# Recognition of a Weeksellaceae glyoxalase-family protein by a helical minibinder

A surface that mixes aromatic rings with polar loops poses a double problem: a partner has to cover the rings without stranding the polar groups beside them. Here that surface belonged to a glyoxalase/fosfomycin resistance/dioxygenase domain-containing protein from Weeksellaceae, and the partner was a 63-residue minibinder. All structures and binding effects were model predictions, and experiments might show something different.

Target sequence: MITDIIAKLPMRQKELTSDFYKKLGFTVFGNEFDHYLMLQKDDLQLHFFEFKNLVPDENYGQIYIRTTSIENLYNSFIENKVPIHSNGNLAEKPWGQKEFSILDPDNNLITFGETLN

Starting binder: SREAEIRELYNVIPAYKFMAAAAKAMKAKSGSSEERAELQEEIEELEEDIEEMEEELRELLAQ

The predicted pose of the binder on its target:
């Protein structure tokens, strides 16, 4: 039985990534590592490894996060001044999800989705 | 806890090894002596950190 999956995404500067994801409600946890960052929110973990030479336009890092309260999450991001991706405003999609997207400081694409009922 | 620290090191050490391998591959392809020197310094720092973390992991596993 698979019990967990944890994404590891690239980051150029640990502090910039940490500051960004704290605005999303993630918290730093665990021991300190100079080139690695571990974040958690609710029961989910998200990790980052340092890649100083990353070119953001060449970054294809992506994750999809399911939520049960997407409107509250979207409003919280707006209140905390998190930039929403220009083509990722909260909207119902043809594939049965309500979604919005953000880009983090390194152009990792984070999509949040909730199933339409 | 000791178990949590072990789990962290199992996650972090492979990531550092991957970063070091990527830096070595970039250095091998670089034609710039300045870029190669910067990458070599990064590689050495990463390898030192890996050695330290592997020692810590070994100590935790022996407890």
């Amino acid at each position: 039985m698979i019990t967990d999956i944890i994404a590891k995404l690239p980051m150029r500067q640990k502090e910039l990534t940490s500051d960004f994801y704290k605005k999303l409600g993630f918290t730093v946890f665990g021991n300190e590592f100079d080139h690695y960052l571990m974040l958690q929110k609710d029961d989910l973990q998200l990790h980052f490894f340092e890649f100083k030479n990353l070119v953001p336009d060449e970054n294809y890092g992506q994750i999809y996060i399911r939520t049960t309260s997407i409107e509250n999450l979207y409003n919280s991001f707006i209140e905390n001044k998190v930039p929403i991706h220009s083509n990722g405003n909260l909207a119902e999609k043809p594939w049965g999800q309500k979604e919005f997207s953000i880009l983090d400081p390194d152009n990792n694409l984070i999509t949040f989705g909730e199933t339409l009922n | 806890s000791r178990e949590a620290e072990i789990r962290e090191l199992y996650n972090v050490i492979p990531a550092y090894k991957f970063m070091a391998a990527a830096a070595k591959a970039m250095k091998a392809k670089s034609g710039s002596s300045e870029e190669r020197a910067e990458l070599q310094e990064e590689i050495e720092e990463l390898e030192e950190d890996i050695e330290e973390m592997e020692e810590e992991l070994r100590e935790l596993l022996a407890q």

The binder's first helix lay across target F33, Y36, H47 and F49, while its second approached the loop residues D34 and H35. Each round changed the template, the best design up to that point. Changes always refer to the binder, and target residues are identified as such.

Round 1. E45->D shortened a glutamate on the second helix that hydrogen-bonded to target H35 but lay near the like charge of target D34. The change was predicted to be tolerated, and the template stayed as it was. Aspartate kept the bond and avoided D34, but binder E42 now approached target E50, perhaps trading one repulsion for another.

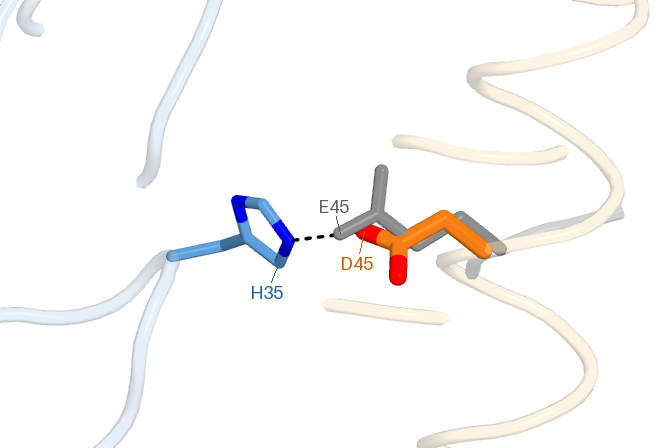
E45->D beside target H35, with the old side chain in gray, the new one in orange and target residues in blue. Only one of the repeated predictions is pictured each time, with dashes for its possible hydrogen bonds; some don't hold up in repeat predictions, and the text doesn't count them.

Round 2. V12->S + A15->N + Y16->L altered the middle of the first helix. V12 had rested against target F33 and Y36, A15 against Y36, and Y16 against target H35 while hydrogen-bonding to the backbone of D34 and H35. The predicted loss was large, and no reliable pose emerged. Removing two nonpolar contacts and the tyrosine hydroxyl together probably cost too much, though the shares could not be separated.

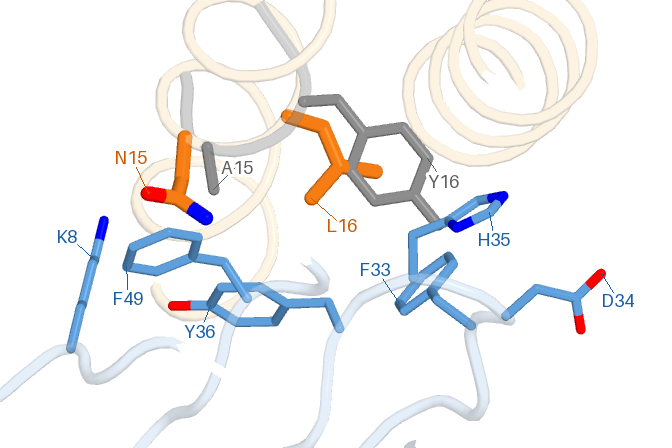
Y16->L and A15->N near target F33, D34, H35 and Y36.

Round 3. N11->R + E42->Y replaced an asparagine that touched target H47 and bonded through its backbone to target K8, and a glutamate that grazed target N53. The variant ranked level with the template and was not kept. R11 preserved the backbone bond but left H47, while Y42 met target E50 and K52, hydrogen-bonding to the former. Gains and losses may have cancelled.

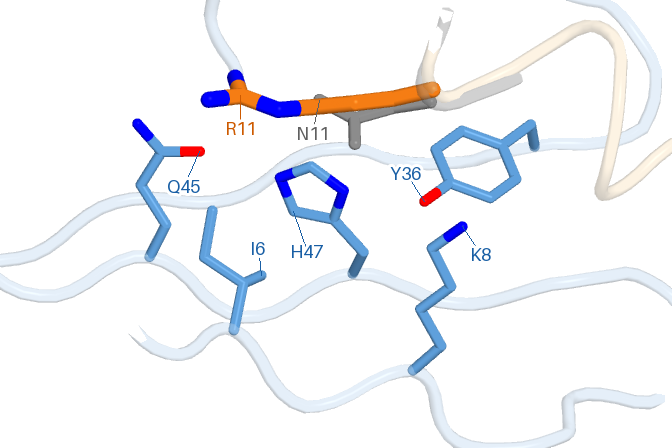
N11->R among target K8, Y36 and H47.

Round 4. E5->I + N11->F put hydrophobic groups in place of E5, at the fringe of target N31, and N11, beside target K8 and H47. The ranking hardly moved, so the template stood. F11 covered target I6, Y36 and H47 and retained the backbone bond, while I5 remained peripheral. There was evidently room for a ring, but the extra contact brought no net benefit.

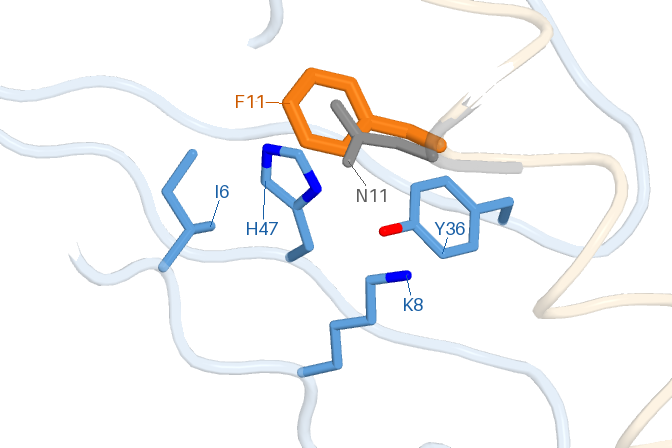
N11->F with target I6, K8, Y36 and H47.

Round 5. V12->A + Y16->H reduced both the valine against target F33 and Y36 and the tyrosine bonded to the target's D34–H35 backbone. The pair was predicted to be severely damaging and gave no dependable pose. Alanine would cover less of the rings, and histidine has a shorter reach than tyrosine; either shortfall could have been responsible.

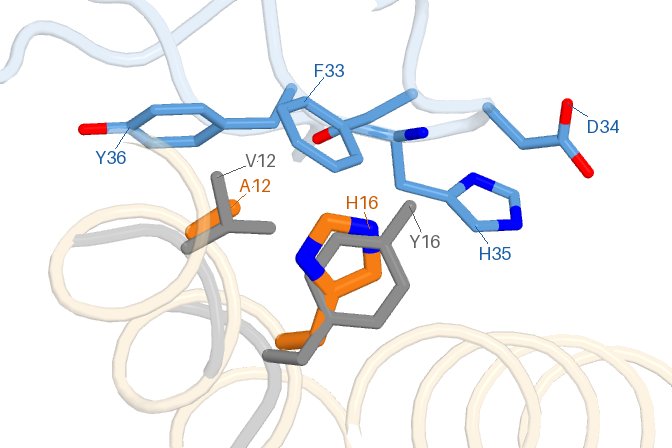
Y16->H and V12->A facing target F33, D34, H35 and Y36.

Round 6. E42->Q + E56->L removed two negative charges from the second helix, where E42 had only brushed target N53 and E56 had no lasting contact. This design outperformed the template in silico and replaced it. Q42 lay against target K52 and hydrogen-bonded to N53, while L56 stayed clear of the target. Binder N11 also gained bonds to target K8 and Y36, and binder M26 reached target F51. A neutral amide may have suited a loop bearing the acidic E50, although neither change was tested alone.

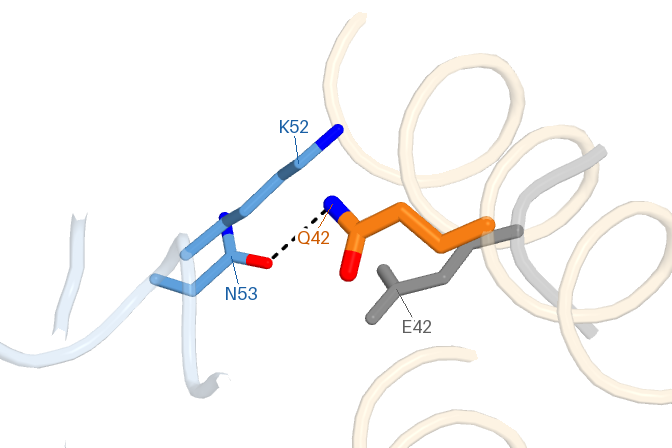
E42->Q next to target K52 and N53.

Round 7. A22->L enlarged a first-helix residue that had made no steady contact. The change was predicted to stabilize the complex and was carried forward. Leucine reached target F51, while binder F18 engaged target F49 and binder E8 and Y16 engaged target F33. As the only change, it earned the credit, most likely by covering aromatic surface beyond alanine's reach.

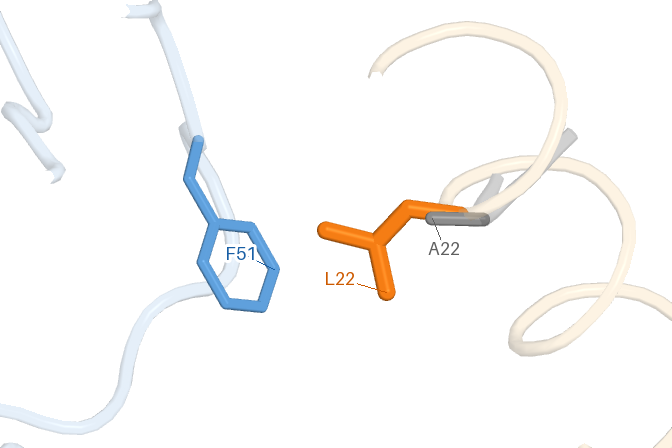
A22->L beside target F51.

Round 8. E5->K + A15->I + M26->S involved a marginal contact with target N31, a methyl group against target Y36, and a methionine spanning target F51 and N53. The variant ranked far lower and was dropped. I15 touched target K8 as well as Y36, S26 scarcely reached its partners, and K5 stayed marginal. Binder E8 lost target M38, and binder L9 lost target F33. Crowding at 15 and lost coverage at 26 were both plausible causes.

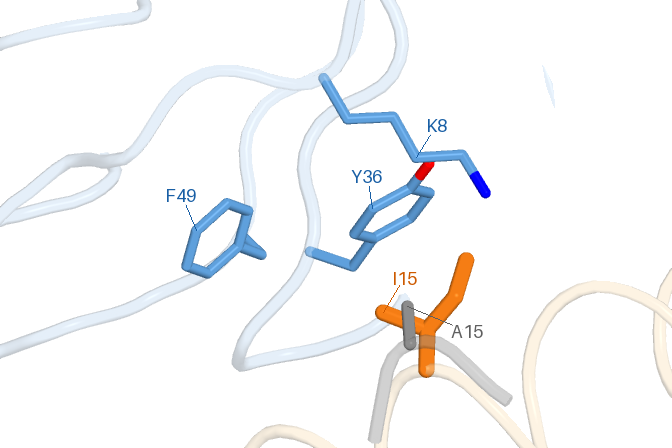
A15->I among target K8, Y36 and F49.

Round 9. E8->T + M19->H + E35->D changed three binder residues. E8 had hydrogen-bonded to target N31 and leaned on target F33 and M38, M19 had covered target H35, F49 and E50, and E35 had skimmed target N53. A heavy predicted loss followed, with no credible pose. Threonine may have been too short to replace E8, but a rigid, polar ring at 19 could also have interfered.

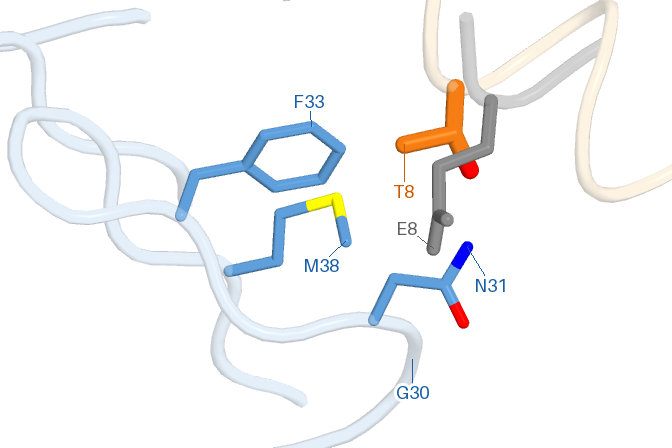
E8->T near target G30, N31, F33 and M38.

Round 10. E38->D trimmed a second-helix glutamate at the edge of target N53. It was predicted to be neutral and was not adopted. Aspartate carried the same charge and made the same glancing contact, so the target probably sensed little difference.

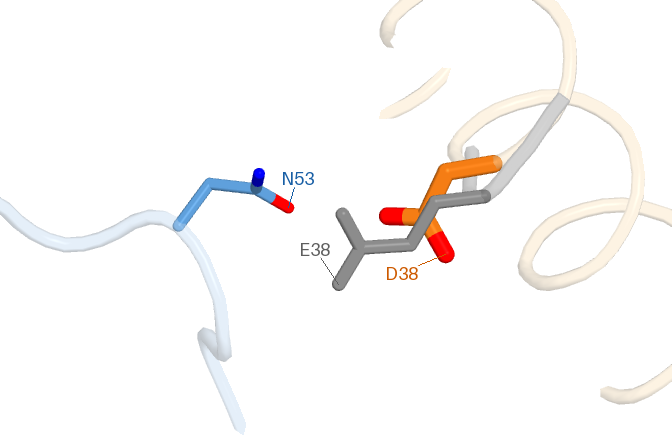
E38->D near target N53.

Round 11. E8->A + V12->P replaced the side chains contacting target N31, F33, M38 and Y36. The pair was predicted to destabilize the complex greatly, and no pose could be trusted. Alanine cannot make glutamate's side-chain bonds, and proline lacks the amide hydrogen needed within a helix, so the binder's own structure may also have suffered.

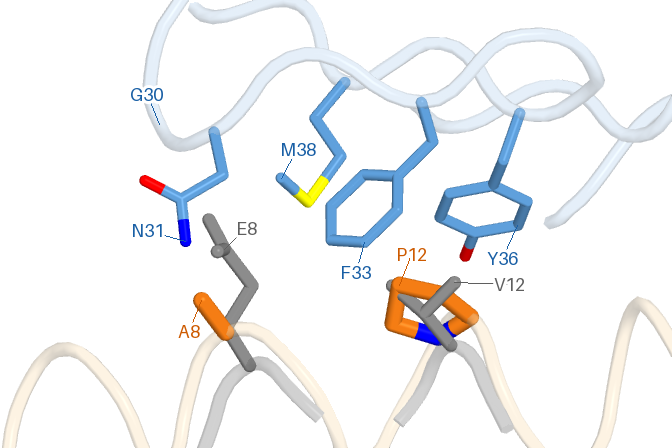
E8->A and V12->P opposite target N31, F33, Y36 and M38.

Round 12. E5->Y + V12->Y + E35->S changed the valine on target F33 and Y36, along with two glutamates that grazed target N31 and N53, respectively. The design underperformed badly in silico and was discarded. Yet Y12 touched target F33, Y36 and M38 and bonded to the N31 backbone, and Y5 met N31 and F33. S35 had no stable partner. Binder E8 lost F33, suggesting that the rings disturbed an existing fit while adding contacts.

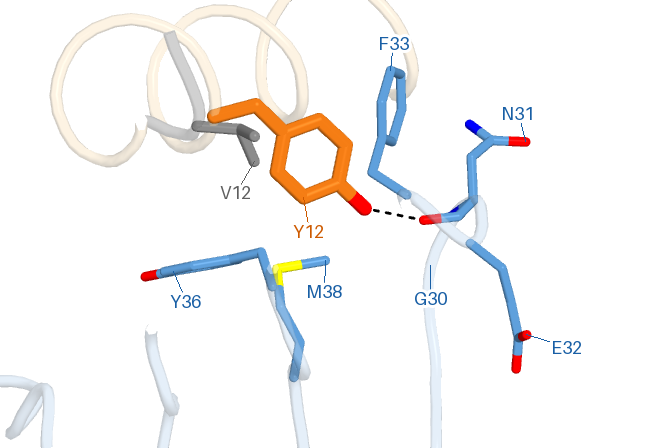
Target N31, F33, Y36 and M38 around V12->Y.

Round 13. L22->Y + L39->M exchanged the leucine on target F51 and another that barely reached target N53. The result ranked much lower, leaving the template in place. Y22 still met F51, but M39 lost touch with the target, and the contacts of binder E8, Y16 and F18 gained in round 7 disappeared. The larger ring may have shifted the helix, though M39 could not be excluded.

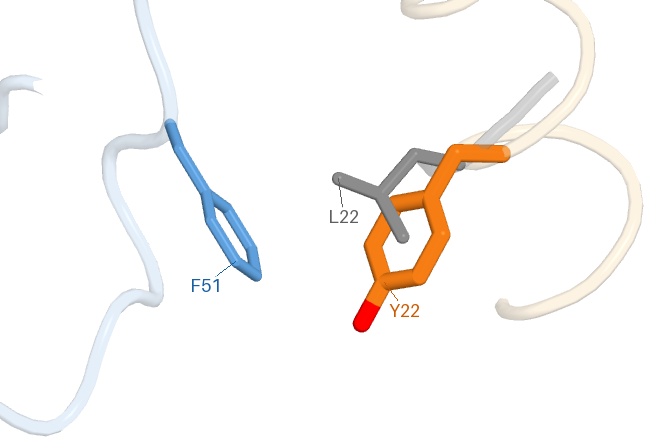
L22->Y beside target F51.

Round 14. E8->K + E45->D reversed the charge of the residue bonded to target N31 and shortened the one bonded to target H35. The combination was predicted to be tolerated, without displacing the template. The binder's new K8 kept target F33 and M38, bonded to the backbone of target F29 and formed a salt bridge with target E32. D45 made no steady contact. Length and a polar tip thus seemed more important at position 8 than the sign of the charge.

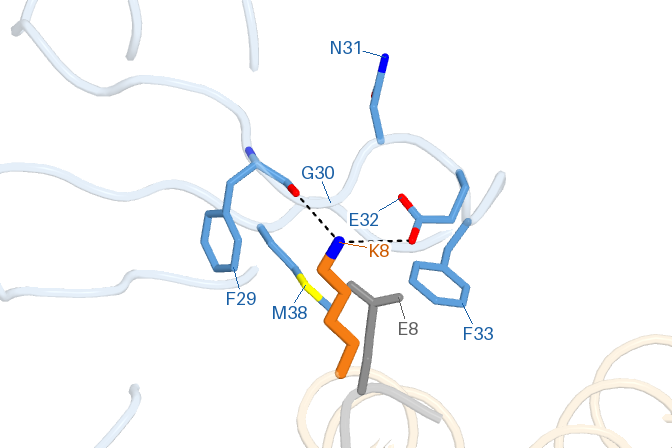
E8->K with target F29, N31, E32, F33 and M38.

Round 15. E5->T + N11->I replaced the glutamate bordering target N31 and the asparagine that by then hydrogen-bonded to target K8, Y36 and H47. The pair was predicted to be advantageous and entered the template. T5 hydrogen-bonded to N31, and I11 lay against Y36 and H47 while keeping the backbone bond to K8. Since round 4 had added hydrophobic contact at 11 without benefit, the gain may have depended on isoleucine's compact shape, the threonine bond, or both.

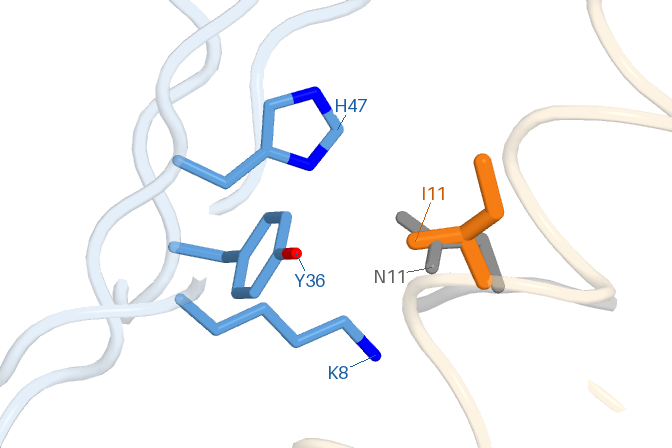
N11->I among target K8, Y36 and H47.

Round 16. A4->T + M19->A + A23->N changed two alanines without lasting contacts and the methionine over target H35, F49 and E50. The variant ranked higher and became the template. A19 only skimmed F49 and E50, and T4 made no steady contact, but N23 met target F51. Binder L22 extended to F49 and binder L39 to target N53, while binder E45 withdrew from target D34 and H35. Less bulk at 19 may have let the neighbors settle closer, although the three effects were not separated.

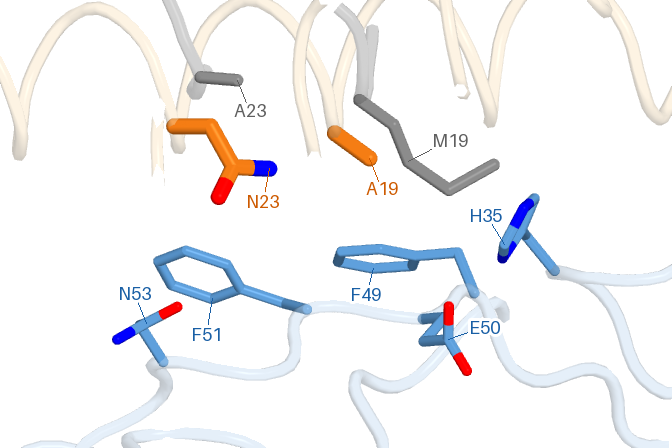
M19->A and A23->N near target H35, F49, E50 and F51.

Round 17. L22->I substituted an isomer for the leucine bridging target F49 and F51. The outcome was a predicted loss, and leucine was retained. Isoleucine touched both rings too, so the contacts did not explain the difference. Branching next to the backbone may have fitted less well or made the helix less favorable.

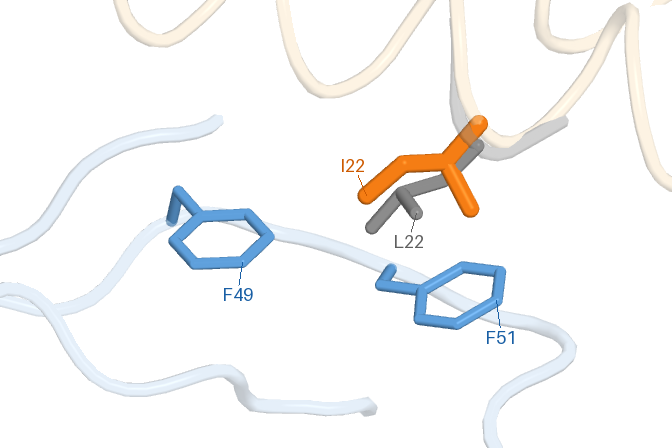
L22->I against target F49 and F51.

Round 18. L22->V + E38->D shortened the same bridge between target F49 and F51, and the glutamate bordering target N53. The design ranked far below the template and was set aside. V22 reached only F51, binder N23 lost F51, and binder L39 lost N53, although binder E45 regained its bond to target H35. Because E38->D had been neutral on an earlier template, the short, branched valine was the likelier cause.

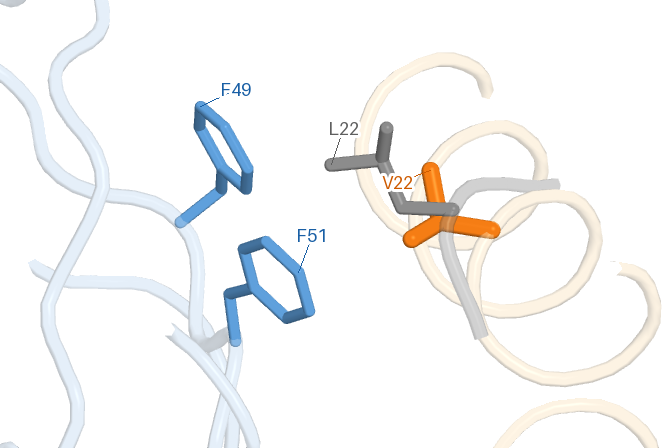
L22->V facing target F49 and F51.

The best design was therefore that of round 16, carrying A4->T + E5->T + N11->I + M19->A + A22->L + A23->N + E42->Q + E56->L. It ranked far higher than the starting binder, with a confidently predicted interface.

Final binder: SRETTIRELYIVIPAYKFAAALNKAMKAKSGSSEERAELQEQIEELEEDIEEMEELLRELLAQ

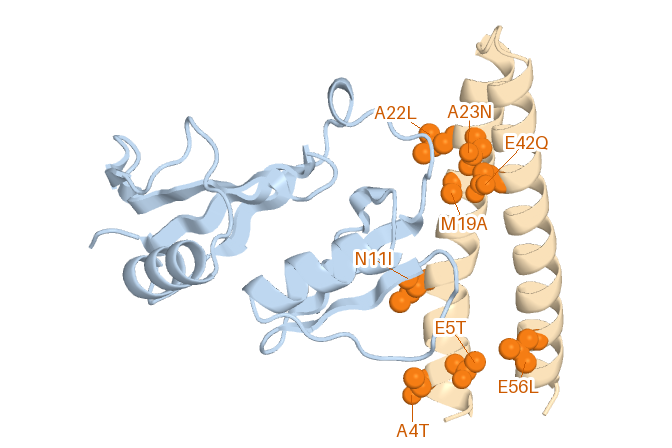
The final complex, with the target in pale blue, the binder in pale orange and side chains that differ from the start as orange spheres.

The predictions favored a first helix closely fitted to the target's aromatic residues. Binder L9, V12 and A15 covered target F33 and Y36, and binder Y16 bonded to the target's D34–H35 backbone. Every variant altering 12, 15 or 16 fared much worse, though always with other changes present. Position 8 appeared to need a long side chain with a polar end, either glutamate or lysine. The clearest preference was for leucine at 22, over target F49 and F51, supported by binder F18, N23 and M26.

Around this core, the favored combinations placed a small hydroxyl at 5 by target N31, a compact hydrophobic group at 11 on target Y36, alanine at 19, and a neutral amide at 42 by target K52. Shortening the acids at 38 and 45 mattered little. The predictions argued against isoleucine or valine at 22 and, less directly, against proline at 12, short residues at 8 or 26, and large rings at 12 or 22, where touching the target did not ensure a good fit.